Target, UPF0235 protein Glov_0413: MNSSPALPWSQQGDALLLRVFVQPRASRNQFCGIHEGELKLRLTSPPVDGAANECCREFLAKQLKVPKSAVTLISGDSSRHKRLRIAGATTQQIEQLIPPA

Starting nanobody: DVQLVESGGGLVQAGGSLRLSCAASGFTFSDYDMYWGRQAPGKGREWVSGISYSGRFTAYAKSVKGRFTISRDNAKNTLYLQMNNLKPEDTALYYCARENTPRPGTYYWGQGTQVTVSS

The two are predicted to dock like this:
């Protein structure tokens, strides 16, 4: 099987698996829809790895109503393309947070 | 029991169209994202397309984008794949799939429906 499902999210037991593309230096944190098989996020952080990663984890935790510790960065520490596991979150929750096109 | 039954495959000339169906039973269809995959002779299985549980979001492999359209009818528990402008490289056994959420990275698969595109 090839390595990626067609959607940017999937359910792993009680956890949400999510692929995101992070755009830093935004005026506010926001979901920007699906682009090229990834969920695009605009984040207020500067474009440095540690700040963007923490901003991403905090934003997702707040929006999905889980503790920040439930949000684990699986890959993409130094990339705008990131994969996350979010315990206690569902694919239905993330779909409802994305604005209409 | 989760059951997925594909239909609508066949022999078609290049440039032609086919519409695949996948009848789902044994689970609440409208709660699950659904997928199409395919396997060509002598090759590994690859993802073709996916659609979110509500039908609001779709995604496609690069090789089929613009030619294939995934859709679902949650009232009929049915997943569809409209395939237009078919090419010989689209020849494959086509499967619908649902994620097996207790076991990450695994899926329930149907038996598949054969699509053969002649030049």
């Amino acid at each position: 099987m090839n390595s990626s499902p067609a959607l940017p999210w999937s359910q792993q037991g009680d956890a949400l698996l999510l692929r995101v593309f992070v755009q830093p230096r935004a005026s506010r944190n926001q979901f920007c829809g699906i682009h090229e098989g990834e969920l695009k996020l605009r984040l207020t952080s500067p474009p440095v790895d540690g700040a963007a990663n923490e901003c991403c984890r905090e934003f997702l935790a707040k929006q999905l109503k889980v503790p920040k510790s439930a949000v684990t960065l699986i890959s993409g520490d130094s990339s705008r393309h990131k994969r996350l596991r979010i315990a206690g979150a569902t694919t239905q929750q993330i779909e409802q947070l994305i604005p209409p096109a | 029991d989760v059951q997925l039954v594909e239909s609508g495959g066949g022999l078609v000339q290049a440039g032609g169209s086919l519409r695949l169906s996948c009848a789902a039973s044994g689970f609440t269809f409208s709660d699950y994202d659904m997928y199409w995959g395919r396997q060509a002779p002598g090759k590994g299985r690859e993802w073709v397309s996916g659609i979110s549980y509500s039908g609001r979001f779709t995604a496609y492999a690069k090789s089929v984008k613009g030619r294939f359209t995934i859709s679902r009818d949650n009232a009929k528990n049915t997943l569809y794949l409209q395939m237009n402008n078919l090419k010989p490289e689209d020849t494959a056994l086509y499967y619908c799939a649902r994620e097996n959420t207790p076991r990450p990275g695994t899926y329930y698969w149907g038996q598949g429906t054969q699509v053969t595109v002649s030049s």

All structures and outcomes below were computed rather than measured, and may not reflect real binding.

## Mutant 1

The binder carrying p.Tyr53Phe and p.Arg56Lys was predicted to bind about as strongly as the starting design, which remained the parent. Phe53 lay against target Gln92 and Glu95, as tyrosine had. Binder Arg56 had hydrogen-bonded to the backbone of target Glu95, Ile98 and Pro99, whereas Lys56 only rested against Glu95. The retained positive charge may have compensated, as may new contacts from binder Tyr35 to target Pro5 and binder Phe57 to target Pro99.

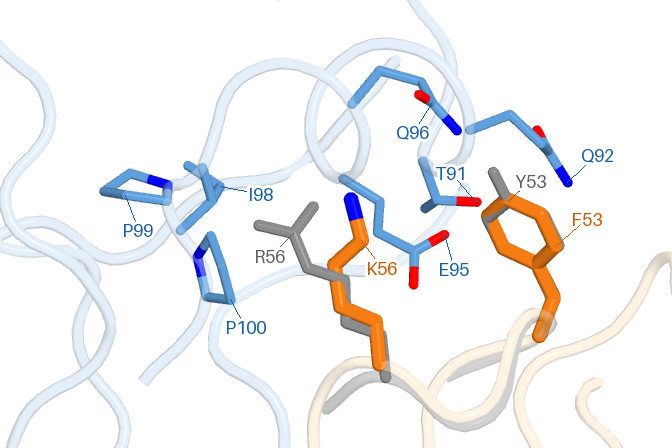
Mutations p.Tyr53Phe and p.Arg56Lys near target Gln92, Glu95 and Ile98, with old side chains gray, new ones orange and target residues blue. Throughout, dashed lines are the polar contacts of just the one model drawn; only those that persist from model to model count as bonds in the text.

## Mutant 2

For p.Thr101Ile, the prediction was a neutral change, and the parent was kept. Binder Thr101 had touched target Gln11 and shared a backbone hydrogen bond with target Gly13. Isoleucine contacted both without that bond, while binder Arg56 gained packing against target Glu95, apparently an even exchange.

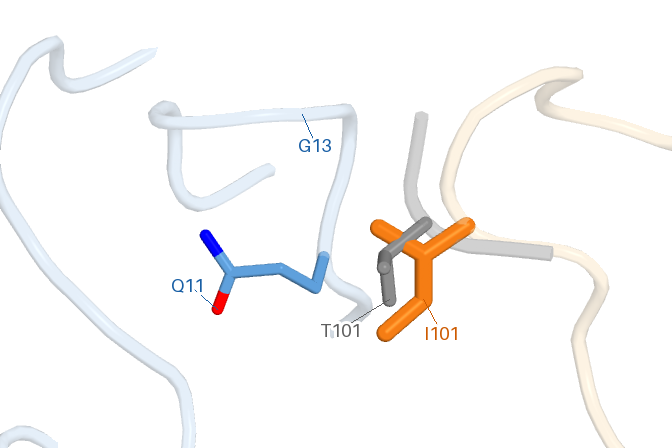
Mutation p.Thr101Ile beside target Gln11 and Gly13.

## Mutant 3

With p.Gly50Arg and p.Arg56Val, predicted binding was greatly diminished, and both were dropped. Binder Gly50 had made no consistent target contact, and the mutant could not be placed reliably. Arginine may have crowded position 50, and valine could not reproduce the side-chain hydrogen bonds of binder Arg56, but neither effect was isolated.

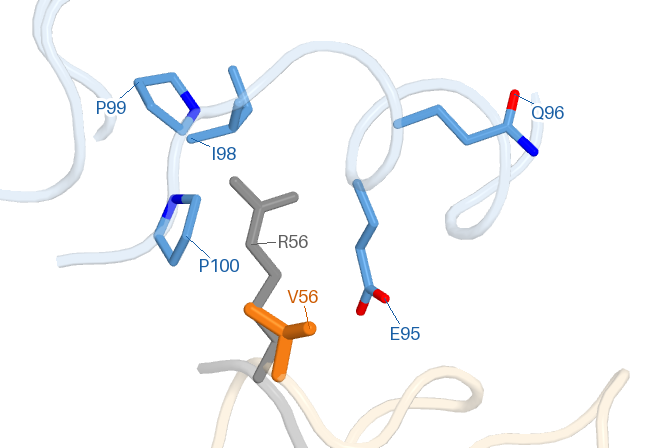
Mutation p.Arg56Val near target Glu95, Ile98 and Pro99.

## Mutant 4

The binder with p.Tyr53Asn and p.Ala59Lys was expected to bind far more weakly than the parent, which was retained. Binder Tyr53 had covered target Gln92 and Glu95, and binder Ala59 had grazed target Ala6 and Leu7. No dependable complex emerged. Losing the ring or bringing a charge near nonpolar residues could each have contributed.

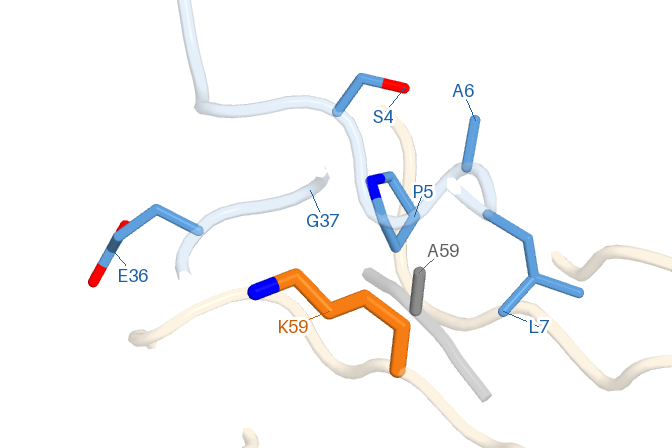
Mutation p.Ala59Lys near target Ala6, Leu7 and Glu36.

## Mutant 5

The computed result of p.Ser54Lys was neutral, leaving the parent unchanged. Binder Ser54 had hydrogen-bonded to target Glu95, whereas lysine found no lasting contact despite its complementary charge. This particular bond therefore appeared dispensable.

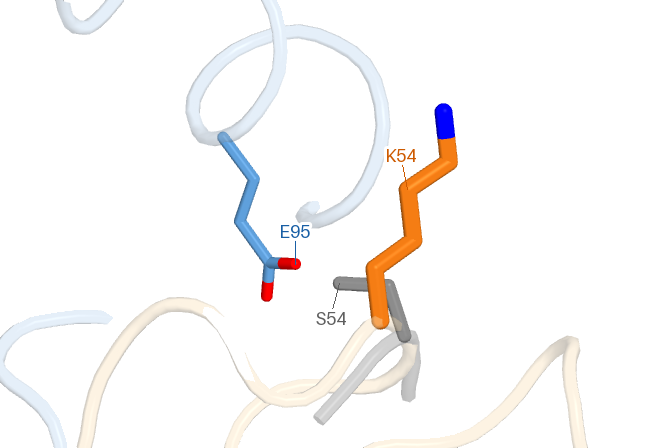
Mutation p.Ser54Lys beside target Glu95.

## Mutant 6

With p.Tyr53Trp and p.Arg56Asp, modelled binding fell sharply, and the pair was discarded. The binding arrangement became uncertain. Aspartate may have been repelled by target Glu95, whose backbone the arginine had bonded, although the larger ring at binder position 53 could also have fitted poorly.

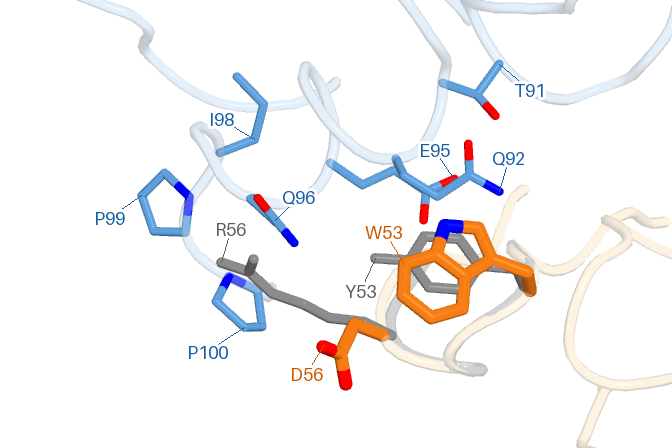
Mutations p.Tyr53Trp and p.Arg56Asp near target Gln92, Glu95 and Ile98.

## Mutant 7

The binder bearing p.Tyr35Val and p.Ser52Phe was predicted to bind much more weakly and was not kept. Binder Tyr35 had lightly touched target Leu7 and Trp9, and binder Ser52 had hydrogen-bonded to target Glu95. Phenylalanine replaced that hydroxyl with bulk and valine shortened the reach of position 35, but without a reliable structure the cause stayed unresolved.

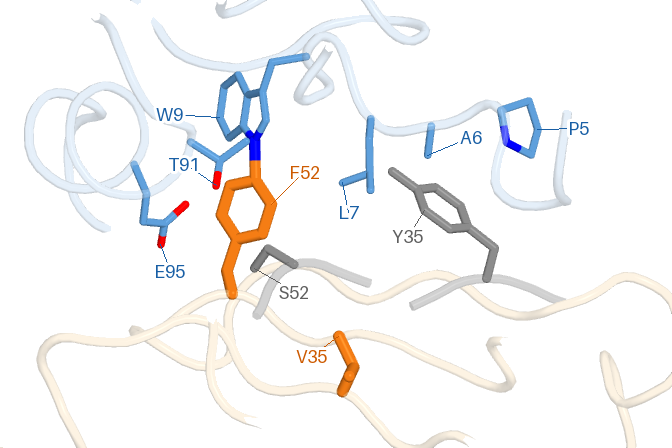
Mutations p.Tyr35Val and p.Ser52Phe near target Leu7, Trp9 and Glu95.

## Mutant 8

Together, p.Phe57Val and p.Ala59Phe amounted to a neutral change in the prediction, so the parent stood. Val57 kept contact with target Trp9, Glu95 and Ile98 but lost Ile34, which Phe59 reached along with target Ala6, Glu36 and Gly37. Binder Ser52 gained packing against target Glu95, and binder Tyr53 gained hydrogen bonds to target Glu95 and Gln96. The added contacts brought no net benefit.

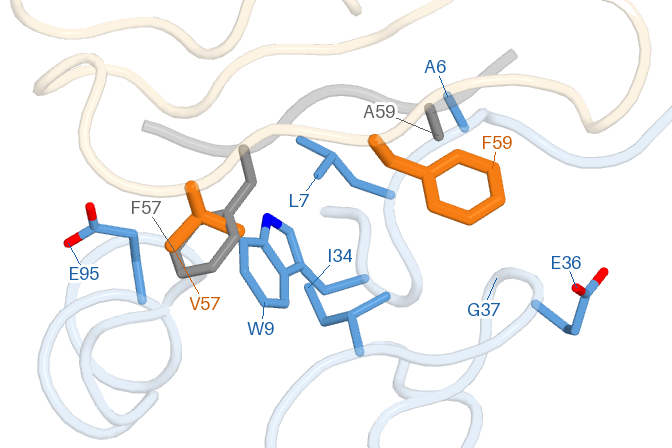
Mutations p.Phe57Val and p.Ala59Phe near target Trp9, Ile34 and Glu36.

## Mutant 9

With p.Asp33Tyr and p.Tyr53Ser, expected binding was diminished, and neither was adopted. Binder Asp33 had rested against target Leu7 and hydrogen-bonded to target Trp9. The mutant's placement was uncertain, but disruption of that bond or loss of the ring at binder position 53 was a plausible cause.

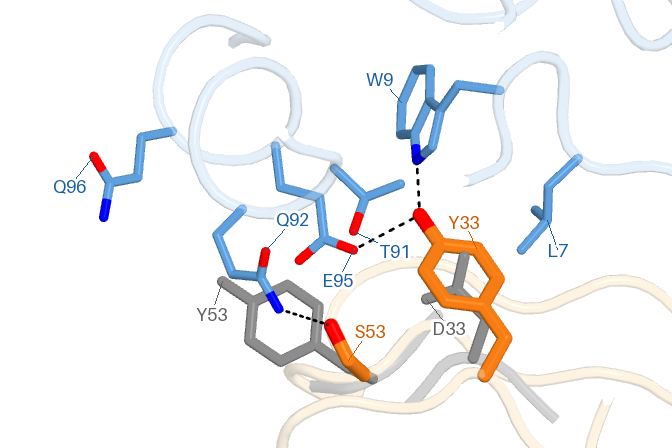
Mutations p.Asp33Tyr and p.Tyr53Ser near target Leu7, Trp9, Gln92 and Glu95.

## Mutant 10

The binder with p.Phe57Ile and p.Tyr107Thr was predicted to bind more strongly and became the parent. Ile57 retained contact with target Trp9, Ile34 and Glu95, though not Ile98, and binder Arg56 gained a salt bridge to target Glu95. Binder position 107 had no stable contact before or after. The smaller hydrophobic residue may have let the neighbouring arginine settle, although this mutant did not separate the mutations.

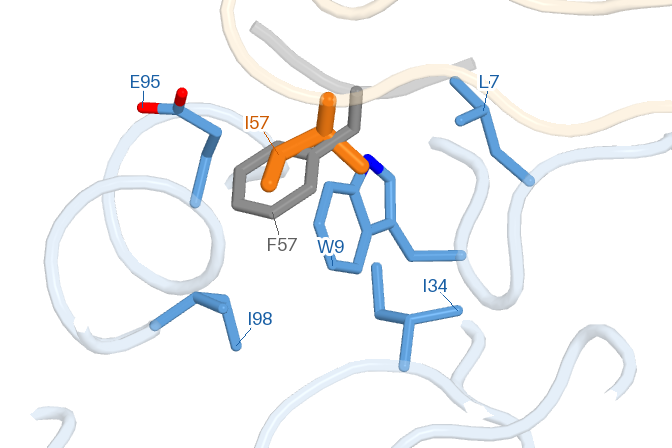
Mutation p.Phe57Ile near target Trp9, Ile34, Glu95 and Ile98.

## Mutant 11

The pair p.Asp31Tyr and p.Arg56Phe was a large predicted setback and was rejected. Binder position 31 kept its backbone hydrogen bond to target Gln92. Phe56 touched only target Pro100, giving up the salt bridge to target Glu95 and the bonds to the backbone of Glu95 and Ile98. This made position 56 the likelier cause.

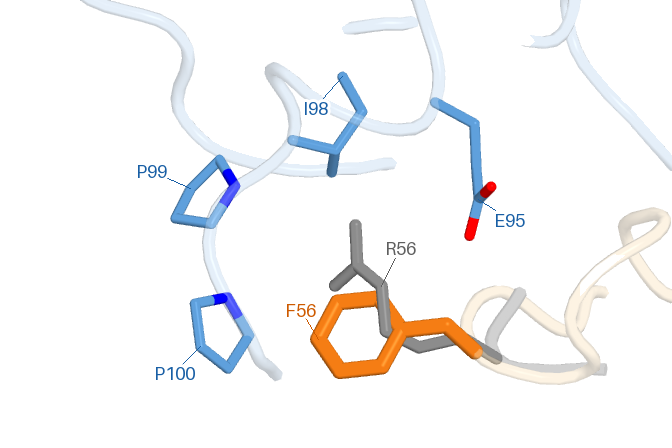
Mutation p.Arg56Phe near target Glu95, Ile98 and Pro100.

## Mutant 12

With p.Tyr53His and p.Ser54Thr, computed binding was enhanced, and both were carried forward. His53 stayed against target Gln92 and Glu95 but lacked the tyrosine's hydrogen bond to target Gln96. Thr54 preserved the hydrogen bond to Glu95, and binder Ala59 lost contact with target Leu7. These contacts did not explain the gain.

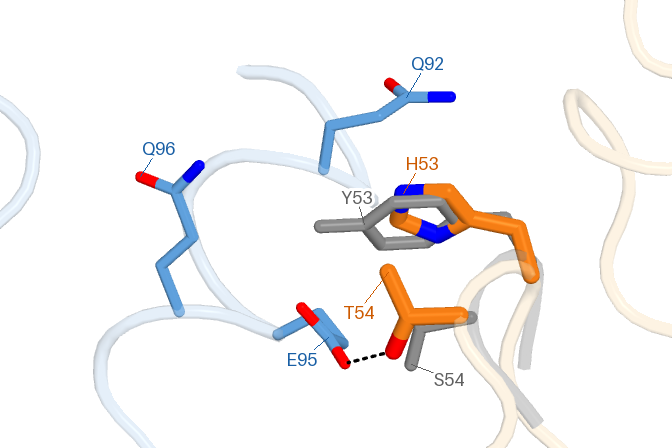
Mutations p.Tyr53His and p.Ser54Thr near target Gln92, Glu95 and Gln96.

## Mutant 13

The binder carrying p.Asp33Arg and p.Arg56Asn was expected to bind far more weakly, and the parent was kept. No trustworthy arrangement was found. Arginine reversed the charge of the residue that had bonded target Trp9, while the shorter, neutral asparagine could not form a salt bridge with target Glu95. Either may have mattered.

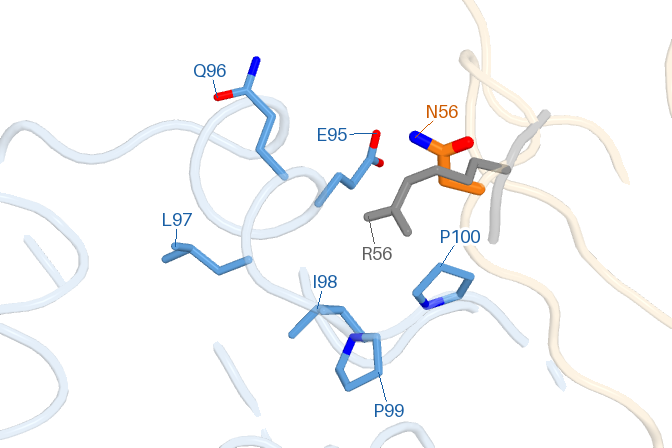
Mutation p.Arg56Asn near target Glu95 and Ile98.

## Mutant 14

The reversion p.Thr107Tyr was a predicted improvement and gave the new parent. Unlike threonine, the restored tyrosine brushed target Pro5, and binder Glu99 regained contact with target Ser10. These small additions may have helped. The result also suggested that p.Phe57Ile had driven the gain in mutant 10, although the background had since changed.

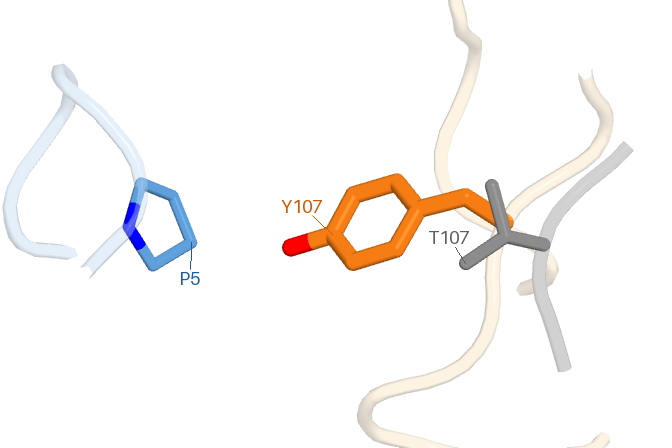
Mutation p.Thr107Tyr beside target Pro5.

## Mutant 15

With p.Arg56Asp and p.Glu99Leu, modelled binding was greatly reduced, and both were set aside. Binder Arg56 had engaged target Glu95 and Ile98, and binder Glu99 had touched target Ser10. The mutant could not be positioned with confidence. Repulsion between the new aspartate and target Glu95 was again plausible, but the leucine could not be excluded.

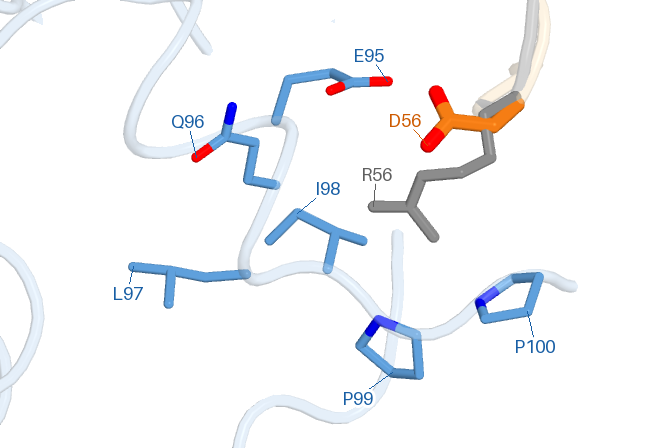
Mutation p.Arg56Asp, overlaid on the parent's pose, near target Glu95 and Ile98.

## Mutant 16

The binder with p.Gly50Val and p.Ala59Phe was predicted to bind much more weakly and was discarded. Binder Gly50 had grazed target Ala6 and Leu7, and binder Ala59 had contacted Ala6. Both replacements lay against target Pro5 and Leu7, and binder Phe59 and Ile57 reached target Ile34. However, binder Tyr35 lost target Pro5 and Leu7, and binder Arg45 lost target Met1. Target Glu95 gained a hydrogen bond from binder His53 but came close to the like-charged binder Asp33. The added bulk may have displaced the target's N-terminal loop. Because Phe59 had been tolerated in mutant 8, Val50 or the combination was suspect.

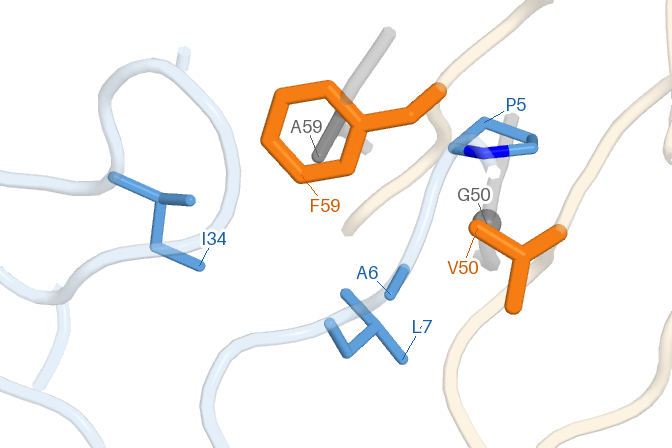
Mutations p.Gly50Val and p.Ala59Phe near target Pro5, Ala6, Leu7 and Ile34.

## Mutant 17

For p.Ile57Arg, the prediction was a large setback, and the parent was retained. Arg57 kept the isoleucine's contacts with target Glu95 and Ile98, reached target Trp9 and took over the backbone hydrogen bonds previously made by binder Arg56. Position 56 had lost those bonds without net penalty in mutant 1, so placing a charge against a largely hydrophobic patch may have mattered more.

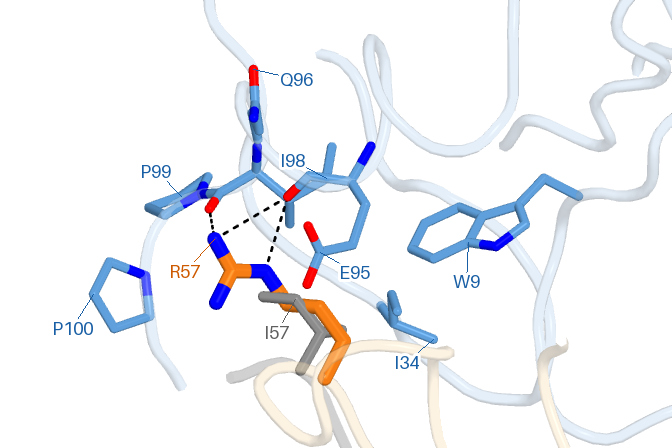
Mutation p.Ile57Arg near target Trp9, Ile34, Glu95 and Ile98.

## Final design and target preferences

Mutant 14 was the best design overall and was predicted to bind far better than the start. It differed from the start by p.Tyr53His, p.Ser54Thr and p.Phe57Ile, all in CDR2.

Final sequence: DVQLVESGGGLVQAGGSLRLSCAASGFTFSDYDMYWGRQAPGKGREWVSGISHTGRITAYAKSVKGRFTISRDNAKNTLYLQMNNLKPEDTALYYCARENTPRPGTYYWGQGTQVTVSS

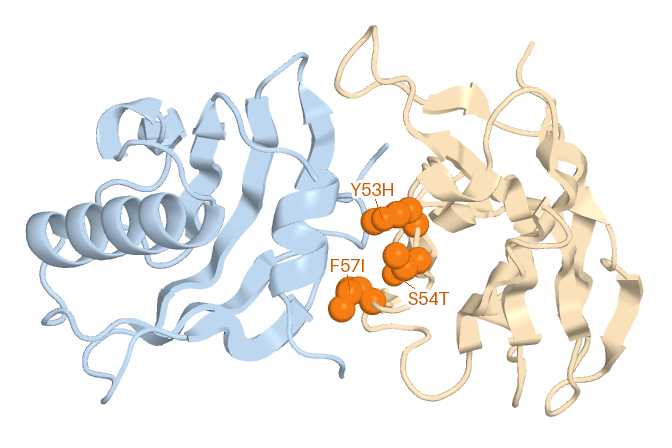
The final complex, with the target pale blue, the binder pale orange and side chains differing from the start as orange spheres.

The predictions favored a CDR2 gathered around Glu95 on the target's helix. Binder Ser52 and Thr54 offered it small hydroxyl side chains, and His53 laid a ring against it and target Gln92. Binder Arg56 supplied a salt bridge and bonds to the target backbone. Only the mutant with lysine there held level, suggesting a need for positive charge, although position 56 was never changed alone. Binder position 57 suited a hydrophobic residue, apparently best as isoleucine.

Elsewhere, binder Asp33 hydrogen-bonded to target Trp9, and binder Glu99 and Pro104 met the target strand at Ser10 and Gln12. Binder Tyr35 and Ala59, with framework Arg45, Trp47 and Trp109, held the target's N-terminal loop, near which tyrosine was preferred to threonine at binder position 107.

The predictions disfavored arginine at binder position 57. On the weaker evidence of paired mutations, they also disfavored neutral or acidic residues at 56, larger side chains at 33, 50 or 52, and removal of the ring at 53.